Student: How can an antibody grip a site where charged lysines and polar amides sit beside greasy side chains? The target is a SLAP domain-containing protein from Lactobacillus delbrueckii.

Target: MLKKVLQAGYNSFISASNVDGTTRTLKKNAYVYKKSKGKAVRYKNSVLKQNSQQQTYGSAVSIKGKKYYIIGVGKYIAKSDFK

Starting antibody Fv: VH: QVQLVQSGAEVKKPGSSVKVSCKASGGTFSNVDIGWVRQAPGQGLEWVGSVIPDYDDANYARKFQGRVTITADKSSNIAYMELTSLRFEDTAVYYCARERYSFKSGYPLVATTYIDVWGQGTTVTVSS VL: QSALTQPPSASGSPGQSVTISCTGTYNDIGLGNSASWYQQHAGKVPKLMIFEVSKRPSGVPDRFSGSKSGNTASLTVSGLQAEDEADYYCSSSDQIKETMVFGGGTKLTVL

Tutor: It must complement each kind of surface, repaying polar groups for the water they lose. All structures and outcomes here are computed, with none checked by experiment. Numbering is sequential along each chain.

Student: Take heavy-chain Pro108Phe and Ala111Glu. The original residues touch target Leu6 and Tyr43, respectively.

Tutor: The candidate comes out level in the prediction, so the start remains our template, the best design so far. Both contacts persist and Glu111 pairs with target Lys44, but lost bonds to target Ile71 and Lys34 may offset that.

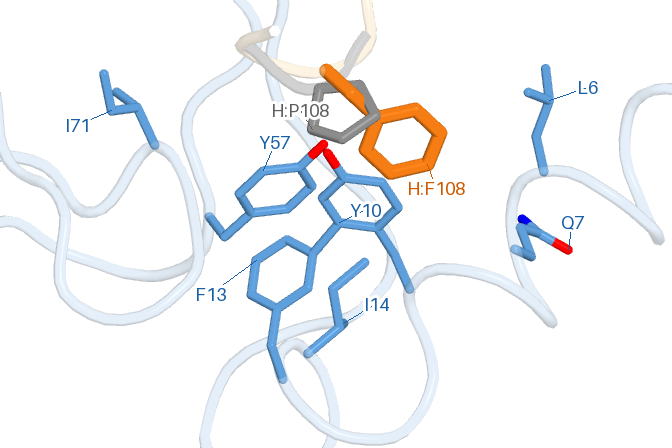
Heavy-chain Pro108Phe near target Leu6 and Tyr57, with the old side chain gray, the new orange and the target blue. Each close-up shows one of several predicted models, with close polar atoms joined by dashes; the discussion ignores those that don't recur across predictions.

Student: And heavy-chain Phe103Leu with Leu109Ile? Phe103 meets target Tyr43 and Ser46; Leu109 meets target Val32, Leu48 and Ile71.

Tutor: Level again, and the template stays. This candidate cannot be placed reliably, so contacts offer no explanation.

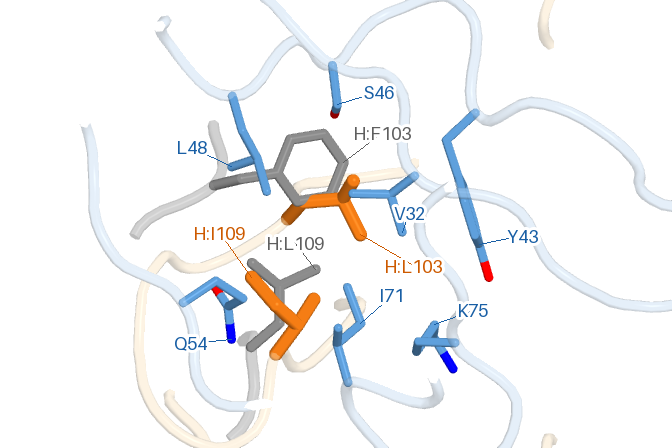
Heavy-chain Phe103Leu and Leu109Ile near target Ser46 and Ile71.

Student: What about heavy-chain Ile52Tyr with light-chain Glu98Asp? Ile52 touches target Lys44; Glu98 forms salt bridges with target Lys34 and Lys75.

Tutor: This comes out ahead and becomes the template. Tyr52 keeps the Lys44 contact and hydrogen-bonds to target Asn45's backbone, while Asp98 retains only Lys34. The added bond may help, though neither mutation is isolated.

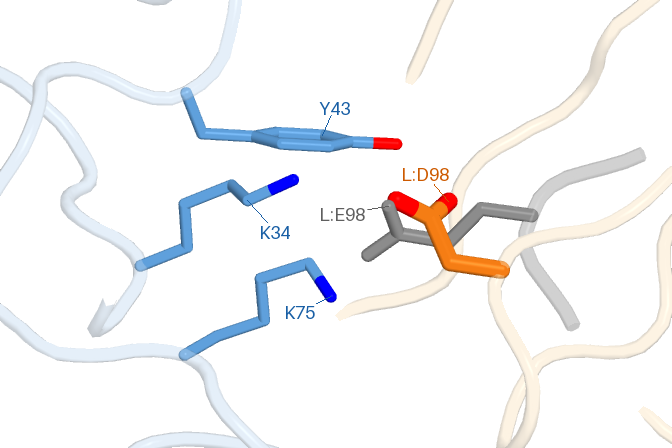
Light-chain Glu98Asp near target Lys34 and Lys75.

Student: Consider heavy-chain Asp57Asn and Phe103Tyr. Asp57 pairs with target Lys34, and Phe103 touches target Ser46.

Tutor: The prediction puts it behind. Asn57 and Tyr103 bond to the target backbone at Arg42 and Val47, respectively, but losing the salt bridge probably costs more.

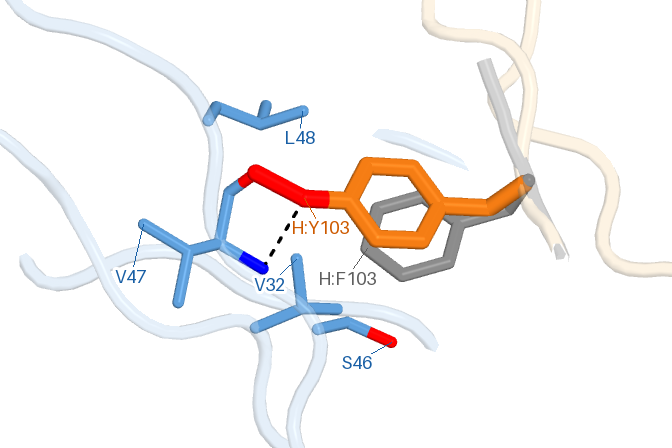
Heavy-chain Phe103Tyr near target Ser46, Val47 and Leu48.

Student: How about heavy-chain Phe103Ser and Leu109Gln, replacing the ring against target Ser46 and the leucine among target Val32, Leu48 and Ile71?

Tutor: It falls far behind, with no dependable binding geometry. Polar side chains presumably cover that greasy patch poorly.

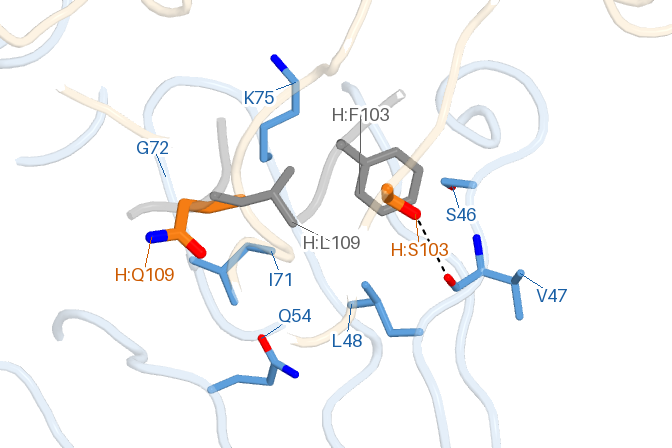
Heavy-chain Phe103Ser and Leu109Gln near target Leu48 and Ile71.

Student: And heavy-chain Tyr107Ile with Pro108Trp? In this template, Tyr107 lies against target Gln54 and Gln55, and Pro108 against target Phe13 and Tyr57.

Tutor: That comes out behind. Trp108 reaches target Val5, Val19, Gly72 and Val73, and Ile107's backbone bonds to Tyr57. These contacts may not repay the ones surrendered.

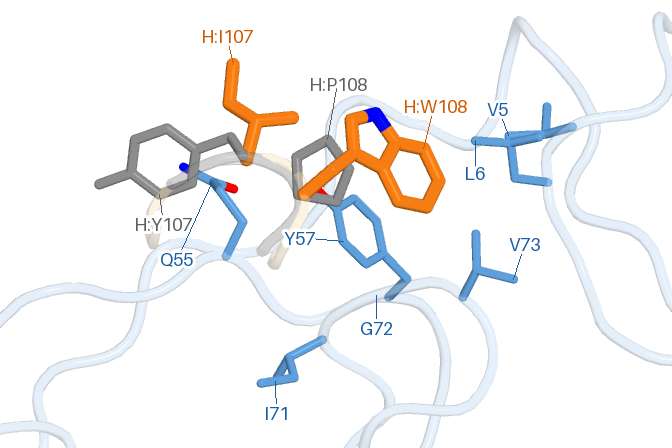
Heavy-chain Tyr107Ile and Pro108Trp near target Tyr57 and Val73.

Student: What of heavy-chain Leu109Ile with light-chain Leu31Asn? Leu109 sits in its greasy patch, bonded backbone to backbone with target Ile71; Leu31 has no lasting contact.

Tutor: It also lands behind. Ile109 loses that bond and target Leu48. Branching near the backbone may fit awkwardly, although the earlier candidate containing Ile109 is level, so blame is uncertain.

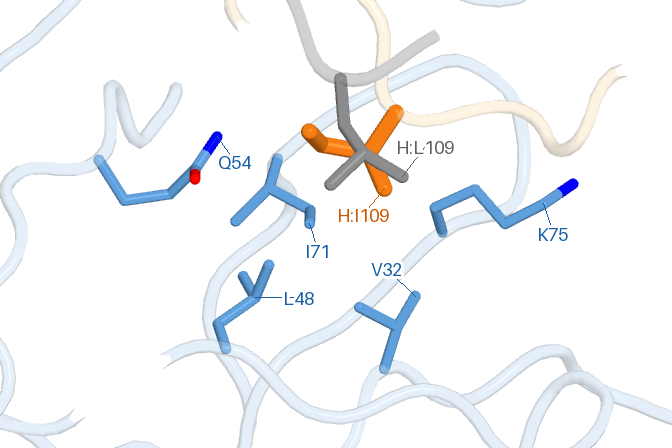
Heavy-chain Leu109Ile near target Val32, Leu48 and Ile71.

Student: Take heavy-chain Asp33Asn and Tyr101Phe. Asp33 pairs with target Lys44; Tyr101 touches that lysine and bonds to target Asn45's backbone.

Tutor: The candidate is far behind in the prediction, and its placement is unresolved. Removing a charge and a hydroxyl plausibly undoes the hold on this loop.

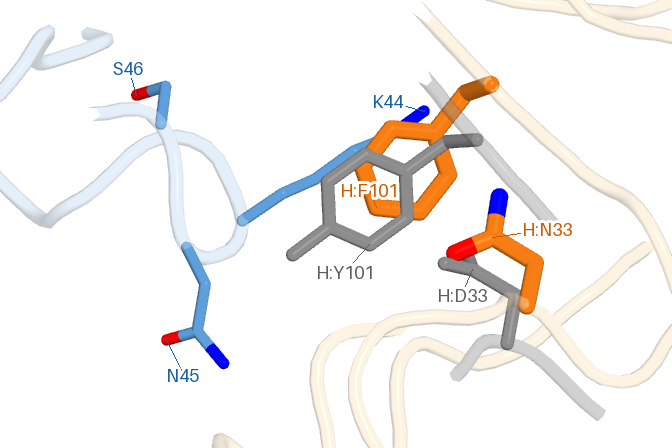
Heavy-chain Asp33Asn and Tyr101Phe near target Lys44 and Asn45.

Student: And heavy-chain Asp57Glu with light-chain Ile96Leu? The old residues meet target Lys34 and Tyr10, respectively.

Tutor: They come out level and are not kept. Glu57 preserves the salt bridge, suggesting charge matters more than length there. Leu96 moves to target Ala8 and Val73.

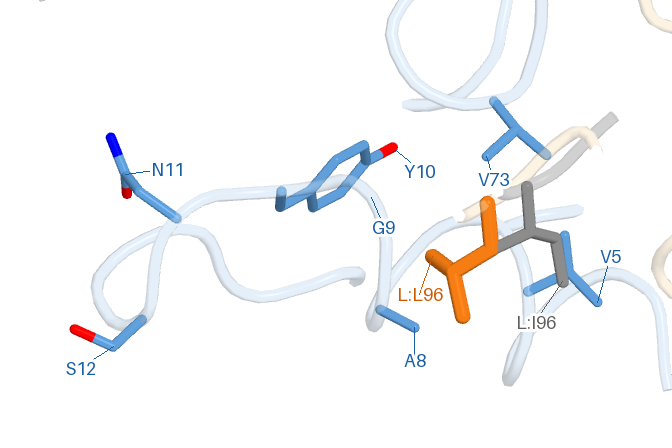
Light-chain Ile96Leu near target Ala8, Tyr10 and Val73.

Student: How do heavy-chain Tyr52Asp and Tyr107Phe fare? Tyr52 engages target Lys44 and Asn45; Tyr107 rests on target Gln54 and Gln55.

Tutor: Behind the template. Phe107 keeps both contacts, but Asp52 only grazes Lys44, and bonds to the target backbone at Asn45 and Ile71 disappear. A short acid seems a poor substitute for the ring, even beside lysine.

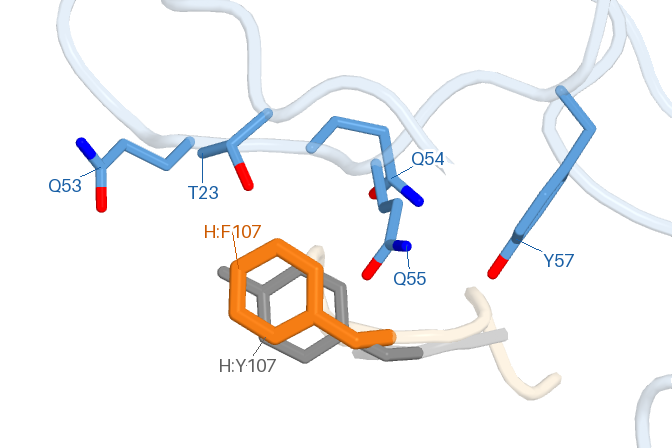
Heavy-chain Tyr107Phe near target Gln53, Gln54 and Gln55.

Student: What about heavy-chain Gly106Lys with light-chain Ser93Leu? Gly106's backbone bonds to target Gln54; Ser93 lacks a steady partner.

Tutor: The prediction is level, leaving the template unchanged. Lys106 keeps that bond, probably because it needs no particular side chain, and Leu93 merely brushes target Tyr43.

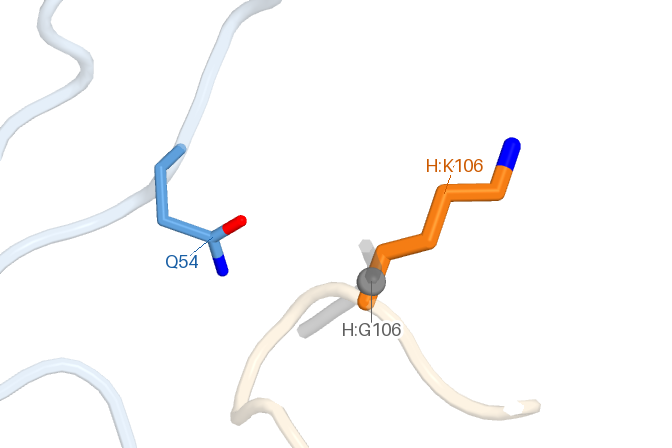
Heavy-chain Gly106Lys beside target Gln54.

Student: Consider light-chain Ile96Thr and Asp98Tyr. Ile96 touches target Tyr10, and Asp98 pairs with target Lys34.

Tutor: This drops far behind, without a trustworthy placement. Losing the acid, losing nonpolar surface or adding bulk could each contribute.

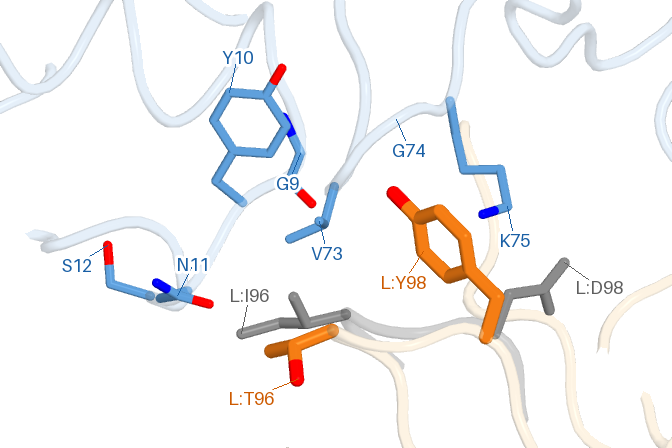
Light-chain Ile96Thr and Asp98Tyr, overlaid on the template's pose, near target Tyr10 and Lys75.

Student: And heavy-chain Phe103Tyr with Tyr107Arg? Phe103 meets target Ser46; Tyr107 meets target Gln54 and Gln55.

Tutor: The pair comes out ahead and joins the template. Tyr103 adds target Tyr43 and Leu48 and bonds to target Val47's backbone; Arg107 keeps Gln55. The hydroxyl may help, which would implicate Asp57Asn in the earlier setback, but Arg107 could share the credit.

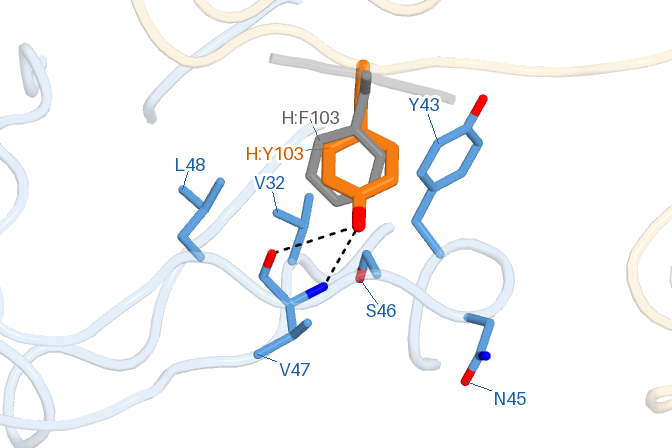
Heavy-chain Phe103Tyr near target Tyr43, Val47 and Leu48.

Student: Take heavy-chain Pro108Leu and Ala111Val. Pro108 now touches target Leu2 and Tyr57, and Ala111 target Tyr43.

Tutor: The prediction puts this ahead, so both carry forward. Leu108 adds target Leu6 and Gly72, and its backbone bonds to Tyr57; Val111 stays on Tyr43. Leucine offers more nonpolar surface and the backbone NH that proline lacks, a plausible benefit, though valine may contribute.

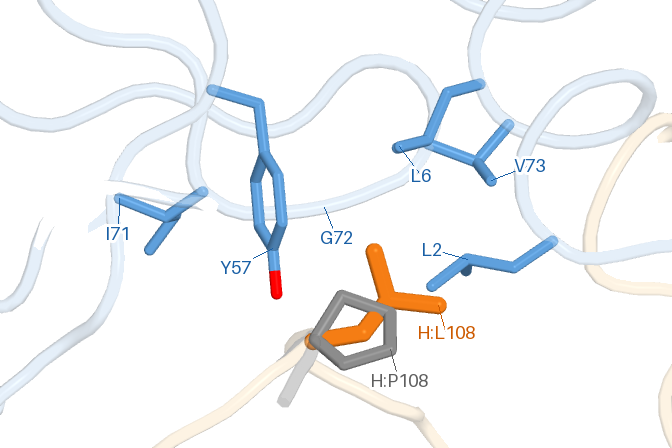
Heavy-chain Pro108Leu near target Leu2, Leu6 and Tyr57.

Student: What of heavy-chain Tyr52Asn and Leu108Ile? Tyr52 holds target Lys44 and Asn45, and Leu108 has the contacts just described.

Tutor: It comes out far behind. Asn52 scarcely reaches either partner, and Ile108 keeps its neighbours but loses the bond to target Tyr57. Both losses probably matter.

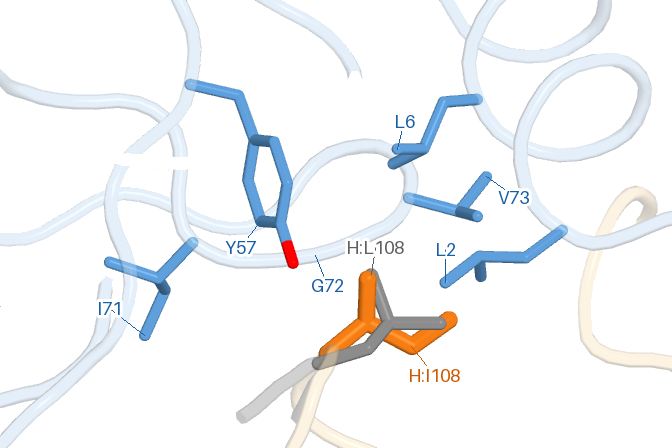
Heavy-chain Leu108Ile near target Leu6, Tyr57 and Gly72.

Student: And heavy-chain Asp33Tyr with Tyr52Arg? Both old residues engage target Lys44.

Tutor: Far behind, with no settled arrangement on the target. Removing an acid while adding positive charge near that lysine is likely unfavorable.

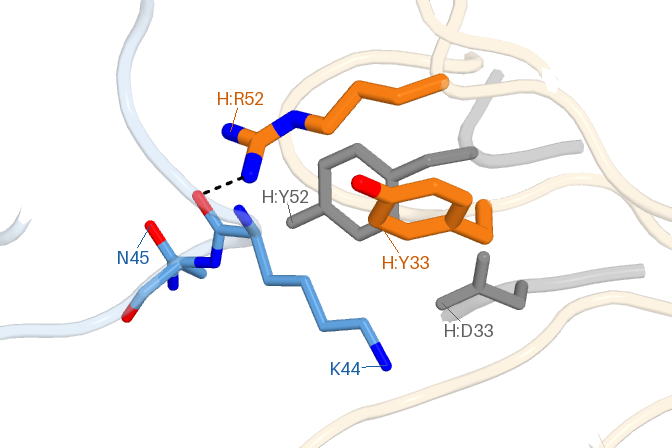
Heavy-chain Asp33Tyr and Tyr52Arg near target Lys44 and Asn45.

Student: How about heavy-chain Tyr101Lys and Leu109His? Tyr101 touches target Lys44 and bonds to target Asn45 and Ser46; Leu109 meets target Ile71 and Lys75.

Tutor: The prediction leaves it far behind. The antibody shifts, and although His109 bonds to Ser46 and Ile71, Lys101 retains only Lys44. The lost hydrogen bonds around that loop may explain the drop.

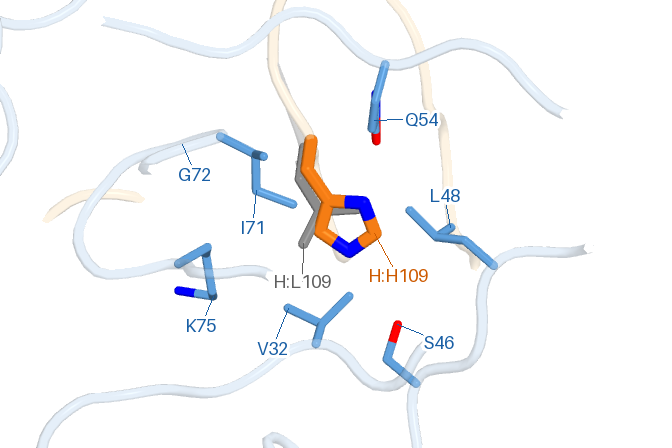
Heavy-chain Leu109His near target Val32, Ser46 and Ile71.

Student: Which design is best overall?

Tutor: The template carrying heavy-chain Ile52Tyr, Phe103Tyr, Tyr107Arg, Pro108Leu and Ala111Val, plus light-chain Glu98Asp. It comes out far ahead of the start in the prediction, with moderate confidence in its modelled interface.

Final design: VH: QVQLVQSGAEVKKPGSSVKVSCKASGGTFSNVDIGWVRQAPGQGLEWVGSVYPDYDDANYARKFQGRVTITADKSSNIAYMELTSLRFEDTAVYYCARERYSYKSGRLLVVTTYIDVWGQGTTVTVSS VL: QSALTQPPSASGSPGQSVTISCTGTYNDIGLGNSASWYQQHAGKVPKLMIFEVSKRPSGVPDRFSGSKSGNTASLTVSGLQAEDEADYYCSSSDQIKDTMVFGGGTKLTVL

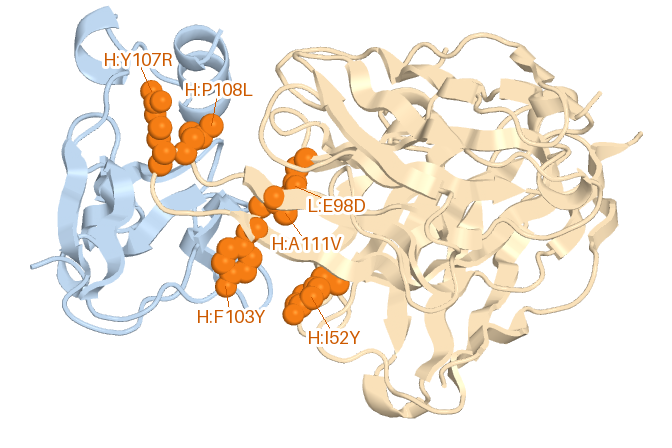
The final complex, with the target pale blue, the antibody pale orange and side chains changed from the start as orange spheres.

Student: So what does this target want from a binder?

Tutor: The predictions favor acids facing its lysines: heavy-chain Asp33 at target Lys44, and heavy-chain position 57 and light-chain position 98 at target Lys34. They favor tyrosines at heavy-chain 52, 101 and 103, whose rings cover the target's Lys44 to Leu48 loop while their hydroxyls can bond to its backbone. Nonpolar patches suit heavy-chain Leu108 and Leu109, which also make backbone bonds, with Val111 against target Tyr43. Heavy-chain 106 and 107 appear more tolerant.

Because the mutations come in pairs, individual roles remain inferences. Still, the predictions argue against neutralizing those acids, replacing heavy-chain Tyr52 or Tyr101 with short or positive side chains, and making heavy-chain 109 polar.